Designing a Minibinder Against MecI

The target is the bacterial methicillin resistance regulatory protein MecI.

Target sequence: MEKELTKVELQLMNVLWDKEAAFVNDILEALPDPKPAYNTVSTFMRILVNKGFVDYKAMGKSHQYFPLVSREAYMDYFLSGVKNTFFRGSFQSMLSFFAKKENLSKKQMDELIALLNENKR

Starting binder sequence: SNKRVRRVVLLLAKLVLRGVKRPPDPMLEAMIHLIIKILEKIVKRRKDNEDYKLNKEILKVSKKIFYKGRNDPKLIEKLKKLYEKLKKRE

This is the structural model for those sequences.
Amino acid sequence: MEKELTKVELQLMNVLWDKEAAFVNDILEALPDPKPAYNTVSTFMRILVNKGFVDYKAMGKSHQYFPLVSREAYMDYFLSGVKNTFFRGSFQSMLSFFAKKENLSKKQMDELIALLNENKR
Amino acid sequence: SNKRVRRVVLLLAKLVLRGVKRPPDPMLEAMIHLIIKILEKIVKRRKDNEDYKLNKEILKVSKKIFYKGRNDPKLIEKLKKLYEKLKKRE
């Protein structure tokens, strides 16, 4: 099963995770302007079905899409990937980068790291 | 310490509320997810923490907002009220 999502695919998954189930028109209504064409969204939904992220239920002429991979499950995968790719597998390095970007204090960062280390036995 | 857990729970709530107001930011979302995973274990293990019930509720509501209900104004308002209640204990 492929687990990588493009930016557009993730945007569509976020809409679907919020709605839990949706037709293409429901997805279009949720997307920011300028909206893509109906067929563009429909094509991406088929790509997501082929990647195993989404399935659908036939309801007359239309498909109602729903996620197979939860937002939480995808975030587990994404977090591990970011940690390994950009931070040499170090949660502490990743937390340090985030803390600087969000203007967290050194104390806040140290407290997060302390709790992270406490989770180890 | 119980006070450290309180401060990190308050931080989680603040970051979740900030994320609702901002365009999607994958790095912020990844960090919120990590903080949630850390706190799930810590809060569960510290049932004798004086803030346990409030920490548990804030974590529960934060997770509902972050994973499913980002645009639910009732959940957002509930988190704001819980945040203020825990903040008063500082």
């Amino acid at each position: 099963m492929e687990k990588e999502l493009t930016k557009v695919e993730l945007q569509l998954m976020n809409v679907l995770w919020d709605k839990e189930a949706a037709f293409v028109n429901d997805i279009l209504e949720a997307l920011p302007d300028p909206k893509p064409a109906y067929n563009t969204v429909s094509t991406f939904m088929r790509i997501l079905v082929n990647k195993g992220f989404v399935d659908y239920k036939a309801m007359g002429k239309s498909h109602q899409y729903f996620p197979l991979v939860s937002r939480e499950a995808y975030m587990d995968y994404f977090l591990s990937g970011v940690k390994n790719t950009f931070f040499r597998g170090s949660f502490q390095s990743m937390l340090s980068f985030f803390a600087k970007k969000e203007n967290l204090s050194k104390k806040q960062m140290d407290e997060l790291i302390a709790l992270l280390n406490e989770n180890k036995r | 310490s119980n006070k450290r857990v309180r401060r990190v729970v308050l931080l989680l709530a603040k970051l979740v509320l900030r994320g609702v107001k901002r365009p999607p930011d994958p790095m912020l979302e990844a960090m919120i997810h990590l903080i949630i995973k850390i706190l799930e274990k810590i809060v569960k293990r510290r049932k004798d923490n004086e803030d346990y019930k409030l920490n548990k509720e804030i974590l529960k509501v934060s997770k509902k907002i972050f994973y499913k209900g980002r645009n639910d104004p009732k959940l957002i308002e509930k988190l704001k009220k819980l945040y203020e209640k825990l903040k008063k204990r500082e």

All structures and outcomes here are computed predictions, and none comes from an experiment.

What happens if we take the starting binder as the reference, our best design so far, and swap its Arg4 to Met and Asp72 to Asn?

Result: No real change is expected, and the reference stays. In the binder's first helix, Met4 lies against the target's Glu111, Ala114 and Leu115 just as arginine does, suggesting that a long, flexible chain serves here even without a charge. Loop position 72 makes no lasting contact either way.

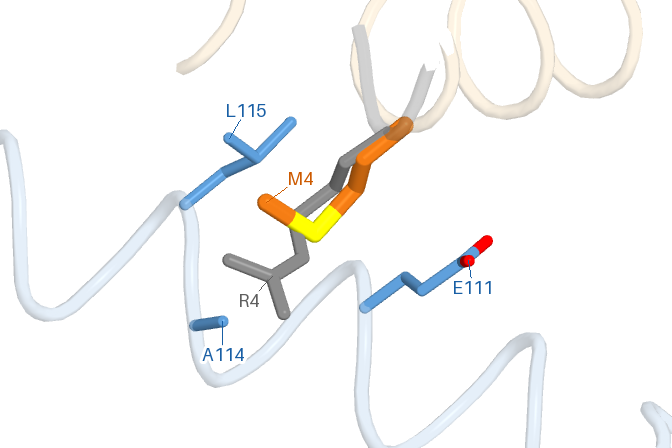
Arg4 to Met beside Glu111, Ala114 and Leu115, with the old side chain gray, the new one orange and target residues blue. Only one of the repeated predictions is pictured each time, with dashes for its possible hydrogen bonds; some don't hold up in repeat predictions, and the text doesn't count them.

What about Leu11 to Ile and Gly19 to Ala, both in the first helix?

Result: The pair is predicted to make little difference and is not kept. Ile11 retains leucine's contacts with the target's Gln108 and Leu112 but no longer reaches Leu104. Position 19 stays off the interface.

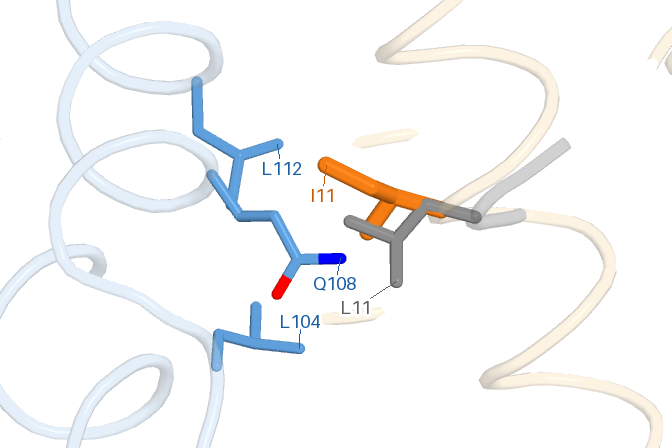
Leu11 to Ile with the target's Leu104, Gln108 and Leu112.

Suppose we swap Arg4 to Ile and Leu15 to Gln?

Result: This is expected to hurt, so the reference stands. The binder shifts, and Ile4 meets the target's Gln108 and Glu111, leaving Ala114 and Leu115. Gln15 gains a hydrogen bond to the target's Glu102, but the binder's Arg7 loses its salt bridge to Glu111. Either swap could be responsible.

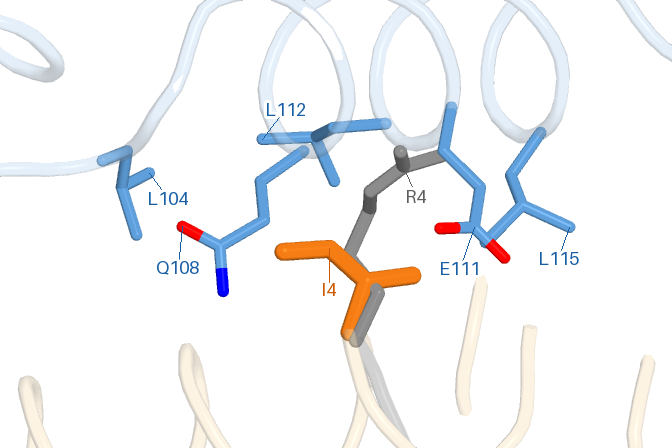
Arg4 to Ile near the target's Gln108, Glu111 and Leu115, with the old binder laid onto the new pose.

Does Glu29 to Asp, in the second helix, matter?

Result: The prediction is essentially unchanged, and Glu29 stays. Both acids only graze the target's Met75, so shortening the chain probably has little to disturb.

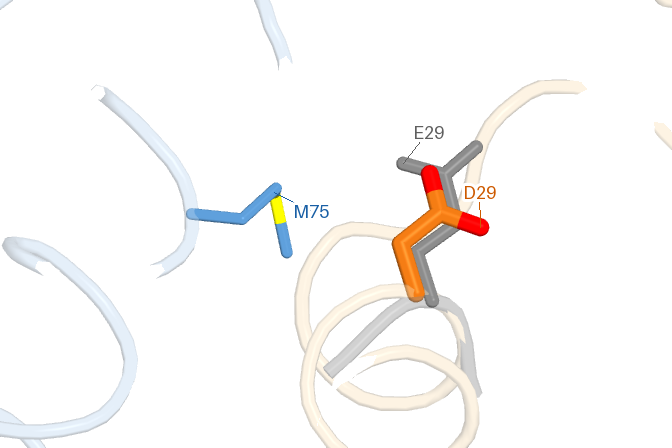
Glu29 to Asp beside the target's Met75.

How does the second helix take Leu28 to Asn, Leu34 to Asp, Ile42 to Leu and Arg45 to Gln together?

Result: The set is expected to hurt badly and is dropped. Leu34 nestles among the target's Leu79, Phe91 and Leu95, whereas Asp34 hardly touches anything. Gln45 loses arginine's hydrogen bonds to the target's Glu118 and Asn119, and Leu42 trades those same neighbours for Leu115. Asn28 hydrogen-bonds to Glu102, which leucine simply rests against. A charge facing a greasy patch is a likely culprit, though this step cannot isolate it.

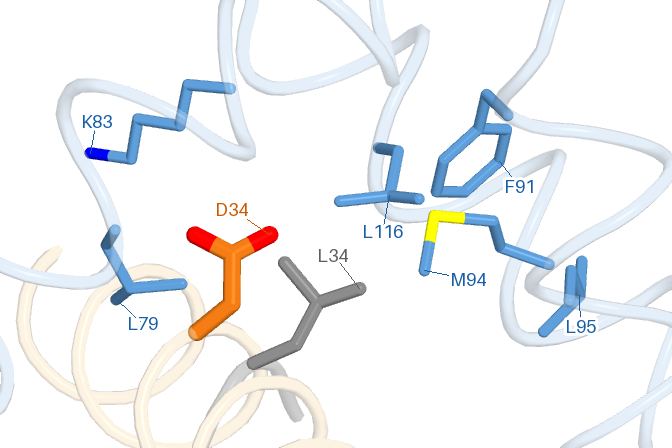
Leu34 to Asp with the target's Leu79, Phe91, Met94 and Leu95.

What if we combine Arg4 to Thr, Arg22 to Tyr, Met27 to Trp and Met31 to Tyr?

Result: We expect these to hurt, and none is kept. The binder moves, with Thr4 hydrogen-bonding to the target's Glu111 while the Arg7 salt bridge there breaks. Loop residue Tyr22 gives up arginine's salt bridge to Glu102. In the second helix, Trp27 leaves the target's Phe97 for Val82, Phe86 and Phe98, and Tyr31 loses Leu95 but hydrogen-bonds to the Phe98 backbone. The new contacts apparently do not repay the losses.

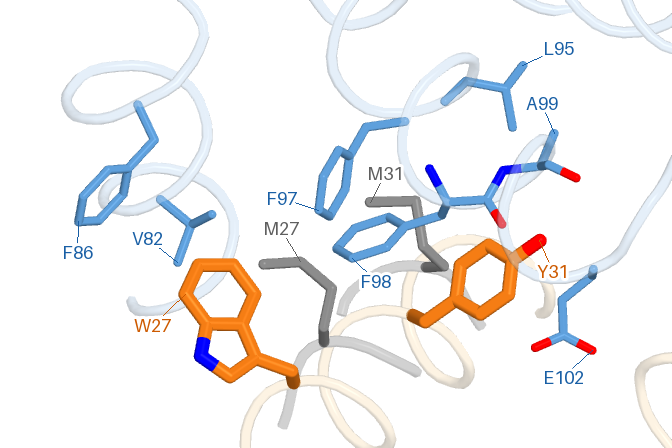
Met31 to Tyr and Met27 to Trp among the target's Val82, Phe86, Leu95, Phe97 and Phe98.

And Arg4 to Tyr with Arg70 to Tyr?

Result: This pair is expected to hurt and is set aside. Tyr4 keeps the target's Glu111 and Ala114 but misses Leu115, and loop position 70 has no stable contact before or after. Ile, Thr and Tyr at position 4 all lose Leu115 while Met holds it, which hints that reach and flexibility matter, although each comes with other swaps.

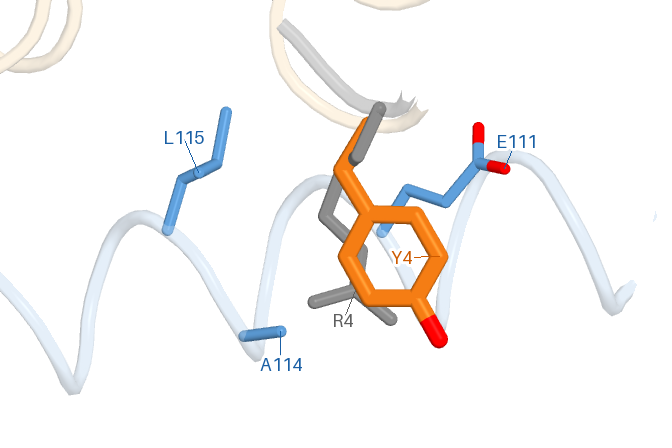
Arg4 to Tyr beside the target's Glu111, Ala114 and Leu115.

What do Val8 to His and Glu40 to Ala do?

Result: Together they are expected to hurt, leaving the reference in place. In the first helix, Val8 fits against the target's Glu111, Leu112 and Leu115. The larger, polar His8 keeps only Leu115 of these, touching Ala114 and hydrogen-bonding to Glu118, while the binder's Arg4 loses its packing. Ala40 removes a like charge near the target's Glu72, so histidine is the likelier cause.

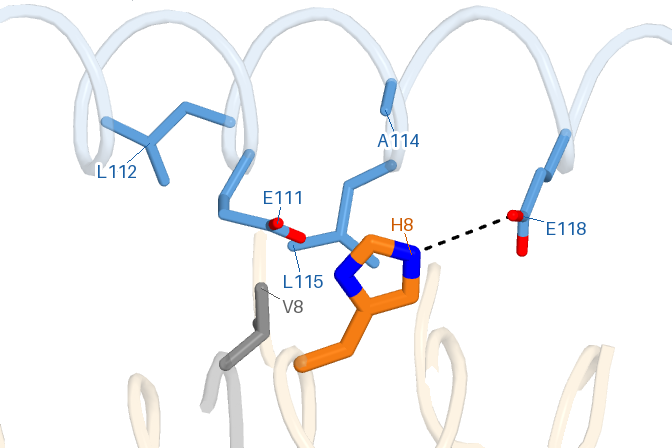
Val8 to His with the target's Glu111, Leu112, Leu115 and Glu118.

Now consider Lys41 to Trp alone, in the second helix. What follows?

Result: Tryptophan is expected to hurt, and Lys41 remains. Both touch the target's Asn119, but the binder's Ile38 now loses a backbone hydrogen bond to Asn119, and Ile42 loses Glu118. Those losses also occur harmlessly in the step with Ile11, so the contacts do not fully explain this.

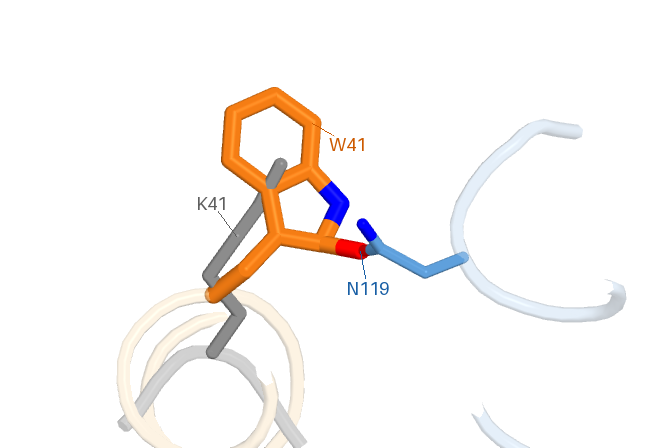
Lys41 to Trp beside the target's Asn119.

Where do Pro26 to Ile, Arg46 to His, Asn71 to Lys and Asp72 to Asn take us?

Result: The combination is expected to help and becomes the reference. Early in the second helix, Pro26 only brushes the target's Phe78, while Ile26 settles against Leu10, Met75 and Phe78. In the loop after that helix, His46 replaces a salt bridge to the target's Glu118 with a hydrogen bond. Positions 71 and 72 remain off the interface. Added hydrophobic contact is a plausible reason, but no single swap can claim the credit.

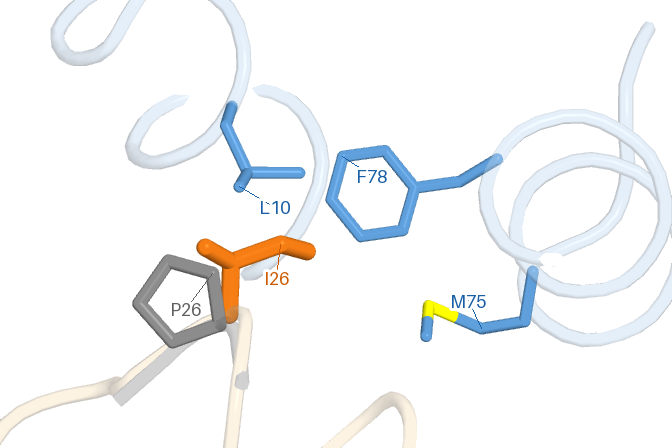
Pro26 to Ile with the target's Leu10, Met75 and Phe78.

What does Met31 to Leu do to this reference?

Result: Leucine is expected to help, and we carry it forward. Met31 here touches the target's Phe98 and Glu102, and Leu31 adds Ala99 and Leu104. Nearby, the binder's Leu34 gains Met94 and Ile38 gains Phe91, though Ile26 loses Leu10. A compact, branched hydrocarbon seems to seat the helix better on this largely nonpolar surface.

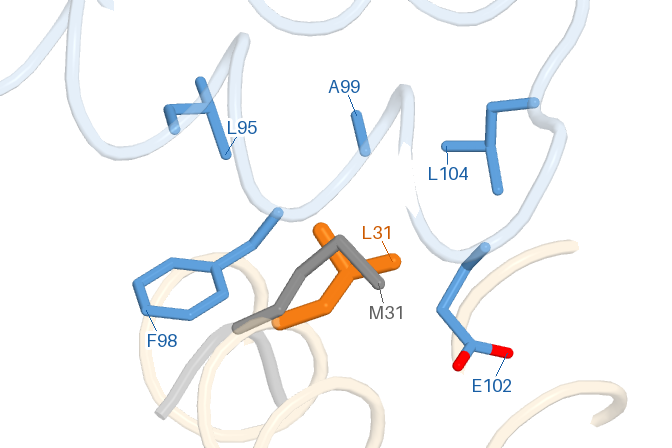
Met31 to Leu among the target's Phe98, Ala99, Glu102 and Leu104.

How about Val5 to Ile with Met27 to Tyr?

Result: These are expected to help, giving a new reference that carries both. Position 5, in the first helix, only skims the target's Leu115 either way. Tyr27 keeps methionine's contacts with Phe97, Phe98 and Lys101 and adds Glu102. A ring with a hydroxyl tip plausibly suits this mix of aromatic and charged neighbours, whereas the bulkier Trp27 sits elsewhere in its shifted design. Tyrosine's own share is untested.

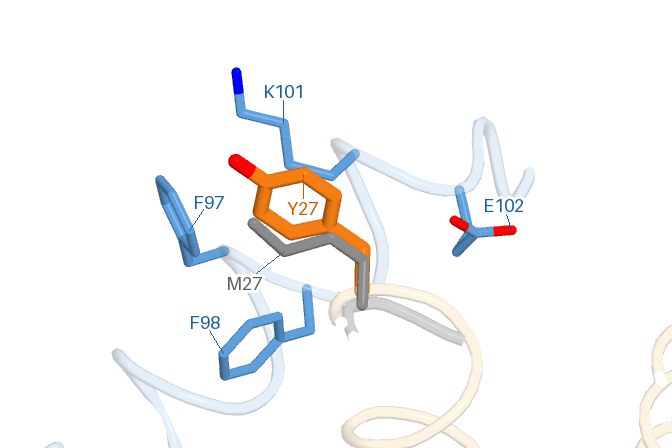
Met27 to Tyr with the target's Phe97, Phe98, Lys101 and Glu102.

What comes of Leu34 to Met?

Result: The expected effect is neutral, so leucine stays. Met34 keeps the target's Phe91, Met94 and Leu95 and exchanges Leu79 for Phe98, which the binder's Leu31 stops touching. Taken with the aspartate variant, this suggests that nonpolar character matters more here than exact shape.

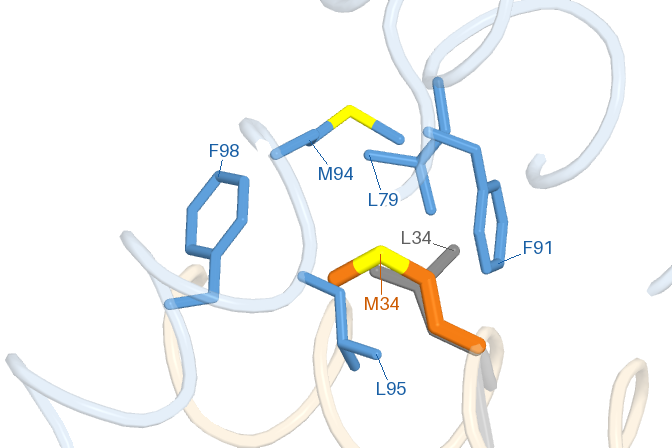
Leu34 to Met among the target's Leu79, Phe91, Met94, Leu95 and Phe98.

What if Asp25, in the loop before the second helix, goes to Asn?

Result: It is expected neither to help nor to hurt, and Asp25 is retained. Asparagine turns a like-charge encounter with the target's Glu102 into a hydrogen bond, but the binder's Leu28 loses its backbone hydrogen bond to that residue. The two effects may cancel.

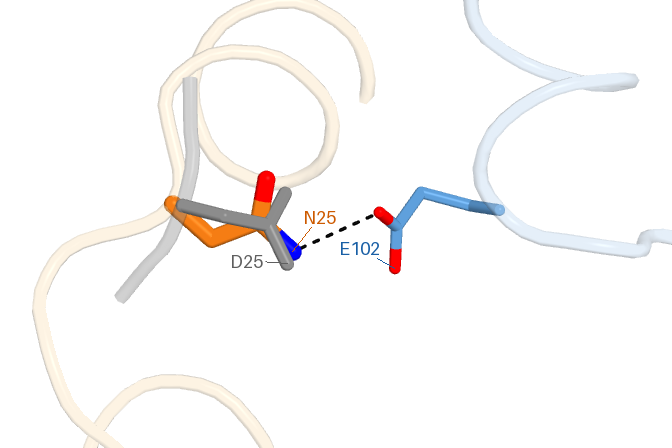
Asp25 to Asn beside the target's Glu102.

How does Ile38 to Tyr fare in the second helix?

Result: This swap is expected to hurt and is not adopted. Tyr38 keeps the target's Phe91, Leu115 and Leu116, adds Leu95 and hydrogen-bonds to the Leu112 backbone. However, the backbone hydrogen bond to Asn119 goes, and the binder's Tyr27 loses Glu102. The ring may be too large for a site that isoleucine already fills.

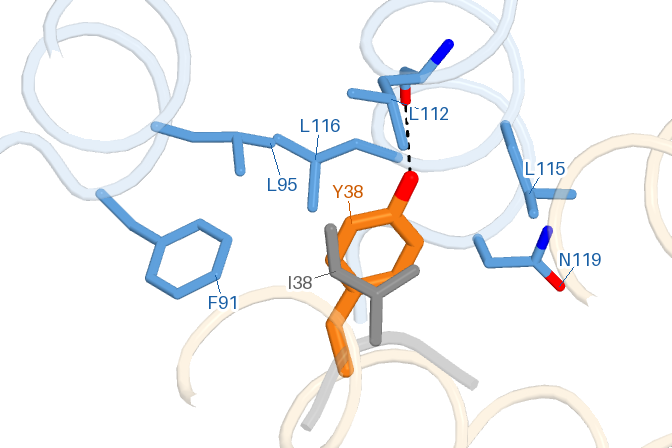
Ile38 to Tyr with the target's Phe91, Leu95, Leu112, Leu115, Leu116 and Asn119.

What about the neighbouring swaps Ala30 to Tyr and Leu31 to Tyr?

Result: They are expected to hurt a great deal, and the reference holds. Tyr30 adds the target's Met75 and Phe78 to alanine's Leu79 and Phe98. Tyr31 gains Leu95 and Leu112 but loses Glu102, while the binder's His33 stops resting against Asp76. Two large rings probably crowd a close-fitting face. Both designs containing Tyr31 fare worse, though neither tests it alone.

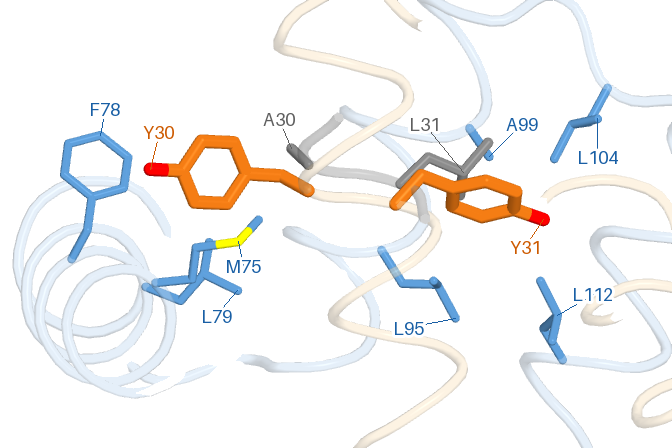
Leu31 to Tyr and Ala30 to Tyr among the target's Met75, Phe78, Leu79, Leu95 and Leu112.

And what of Leu39 to Ser, in the same helix?

Result: Serine is expected to hurt, so Leu39 stays. Leucine makes only glancing contact with the target's Leu115 and serine makes none that lasts, which explains little. Leucine may instead support the binder's own helix and core.

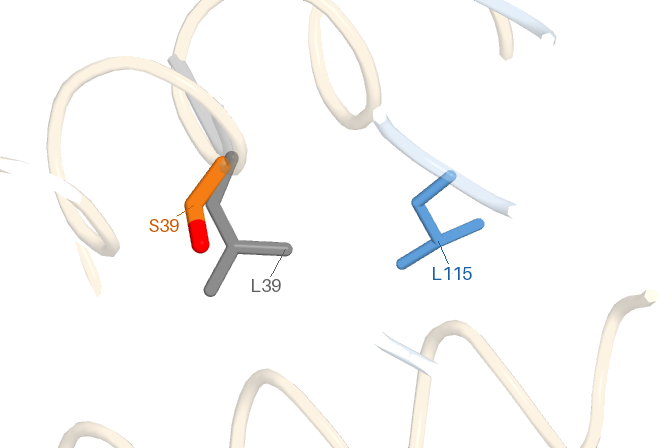
Leu39 to Ser near the target's Leu115.

The best design overall is the reference reached with Val5 to Ile and Met27 to Tyr, which also carries Ile26, Leu31, His46, Lys71 and Asn72. It is predicted to be far better than the start, with a confidently modelled interface.

Final binder sequence: SNKRIRRVVLLLAKLVLRGVKRPPDIYLEALIHLIIKILEKIVKRHKDNEDYKLNKEILKVSKKIFYKGRKNPKLIEKLKKLYEKLKKRE

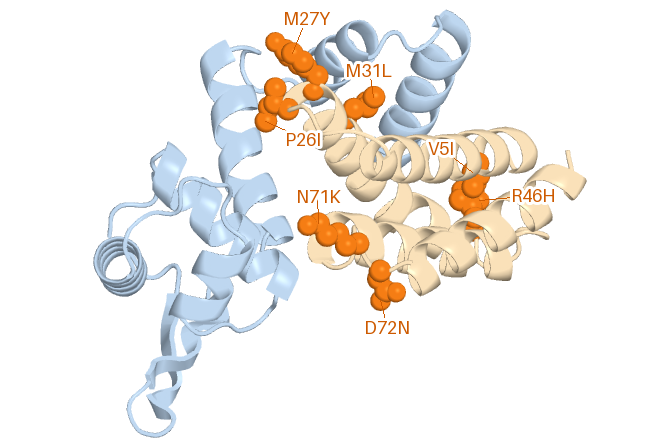
The final complex, with the target pale blue, the binder pale orange and side chains that differ from the start as orange spheres.

So what does MecI want from a binder? The predictions favor a helix that lays medium-sized nonpolar side chains along the target's Leu79, Phe91, Met94, Leu95, Phe98, Leu112, Leu115 and Leu116. On the binder, that means Leu31, Leu or Met at 34, Ile35 and Ile38, with small Ala30 alongside and Tyr27 by the target's Phe97 and Lys101. The first helix contributes Val8 and a long, flexible chain at position 4.

Around this core, the favored design keeps polar partners for the target's acids: Arg7 for Glu111, His33 and Lys37 for Asp76 and Glu72, and Arg45 and His46 for Glu118. The predictions argue against large rings at binder positions 38 and 41 and serine at 39. Less certainly, since these come in combinations, they disfavor tyrosine at 30 and 31, histidine at 8 and a negative charge at 34.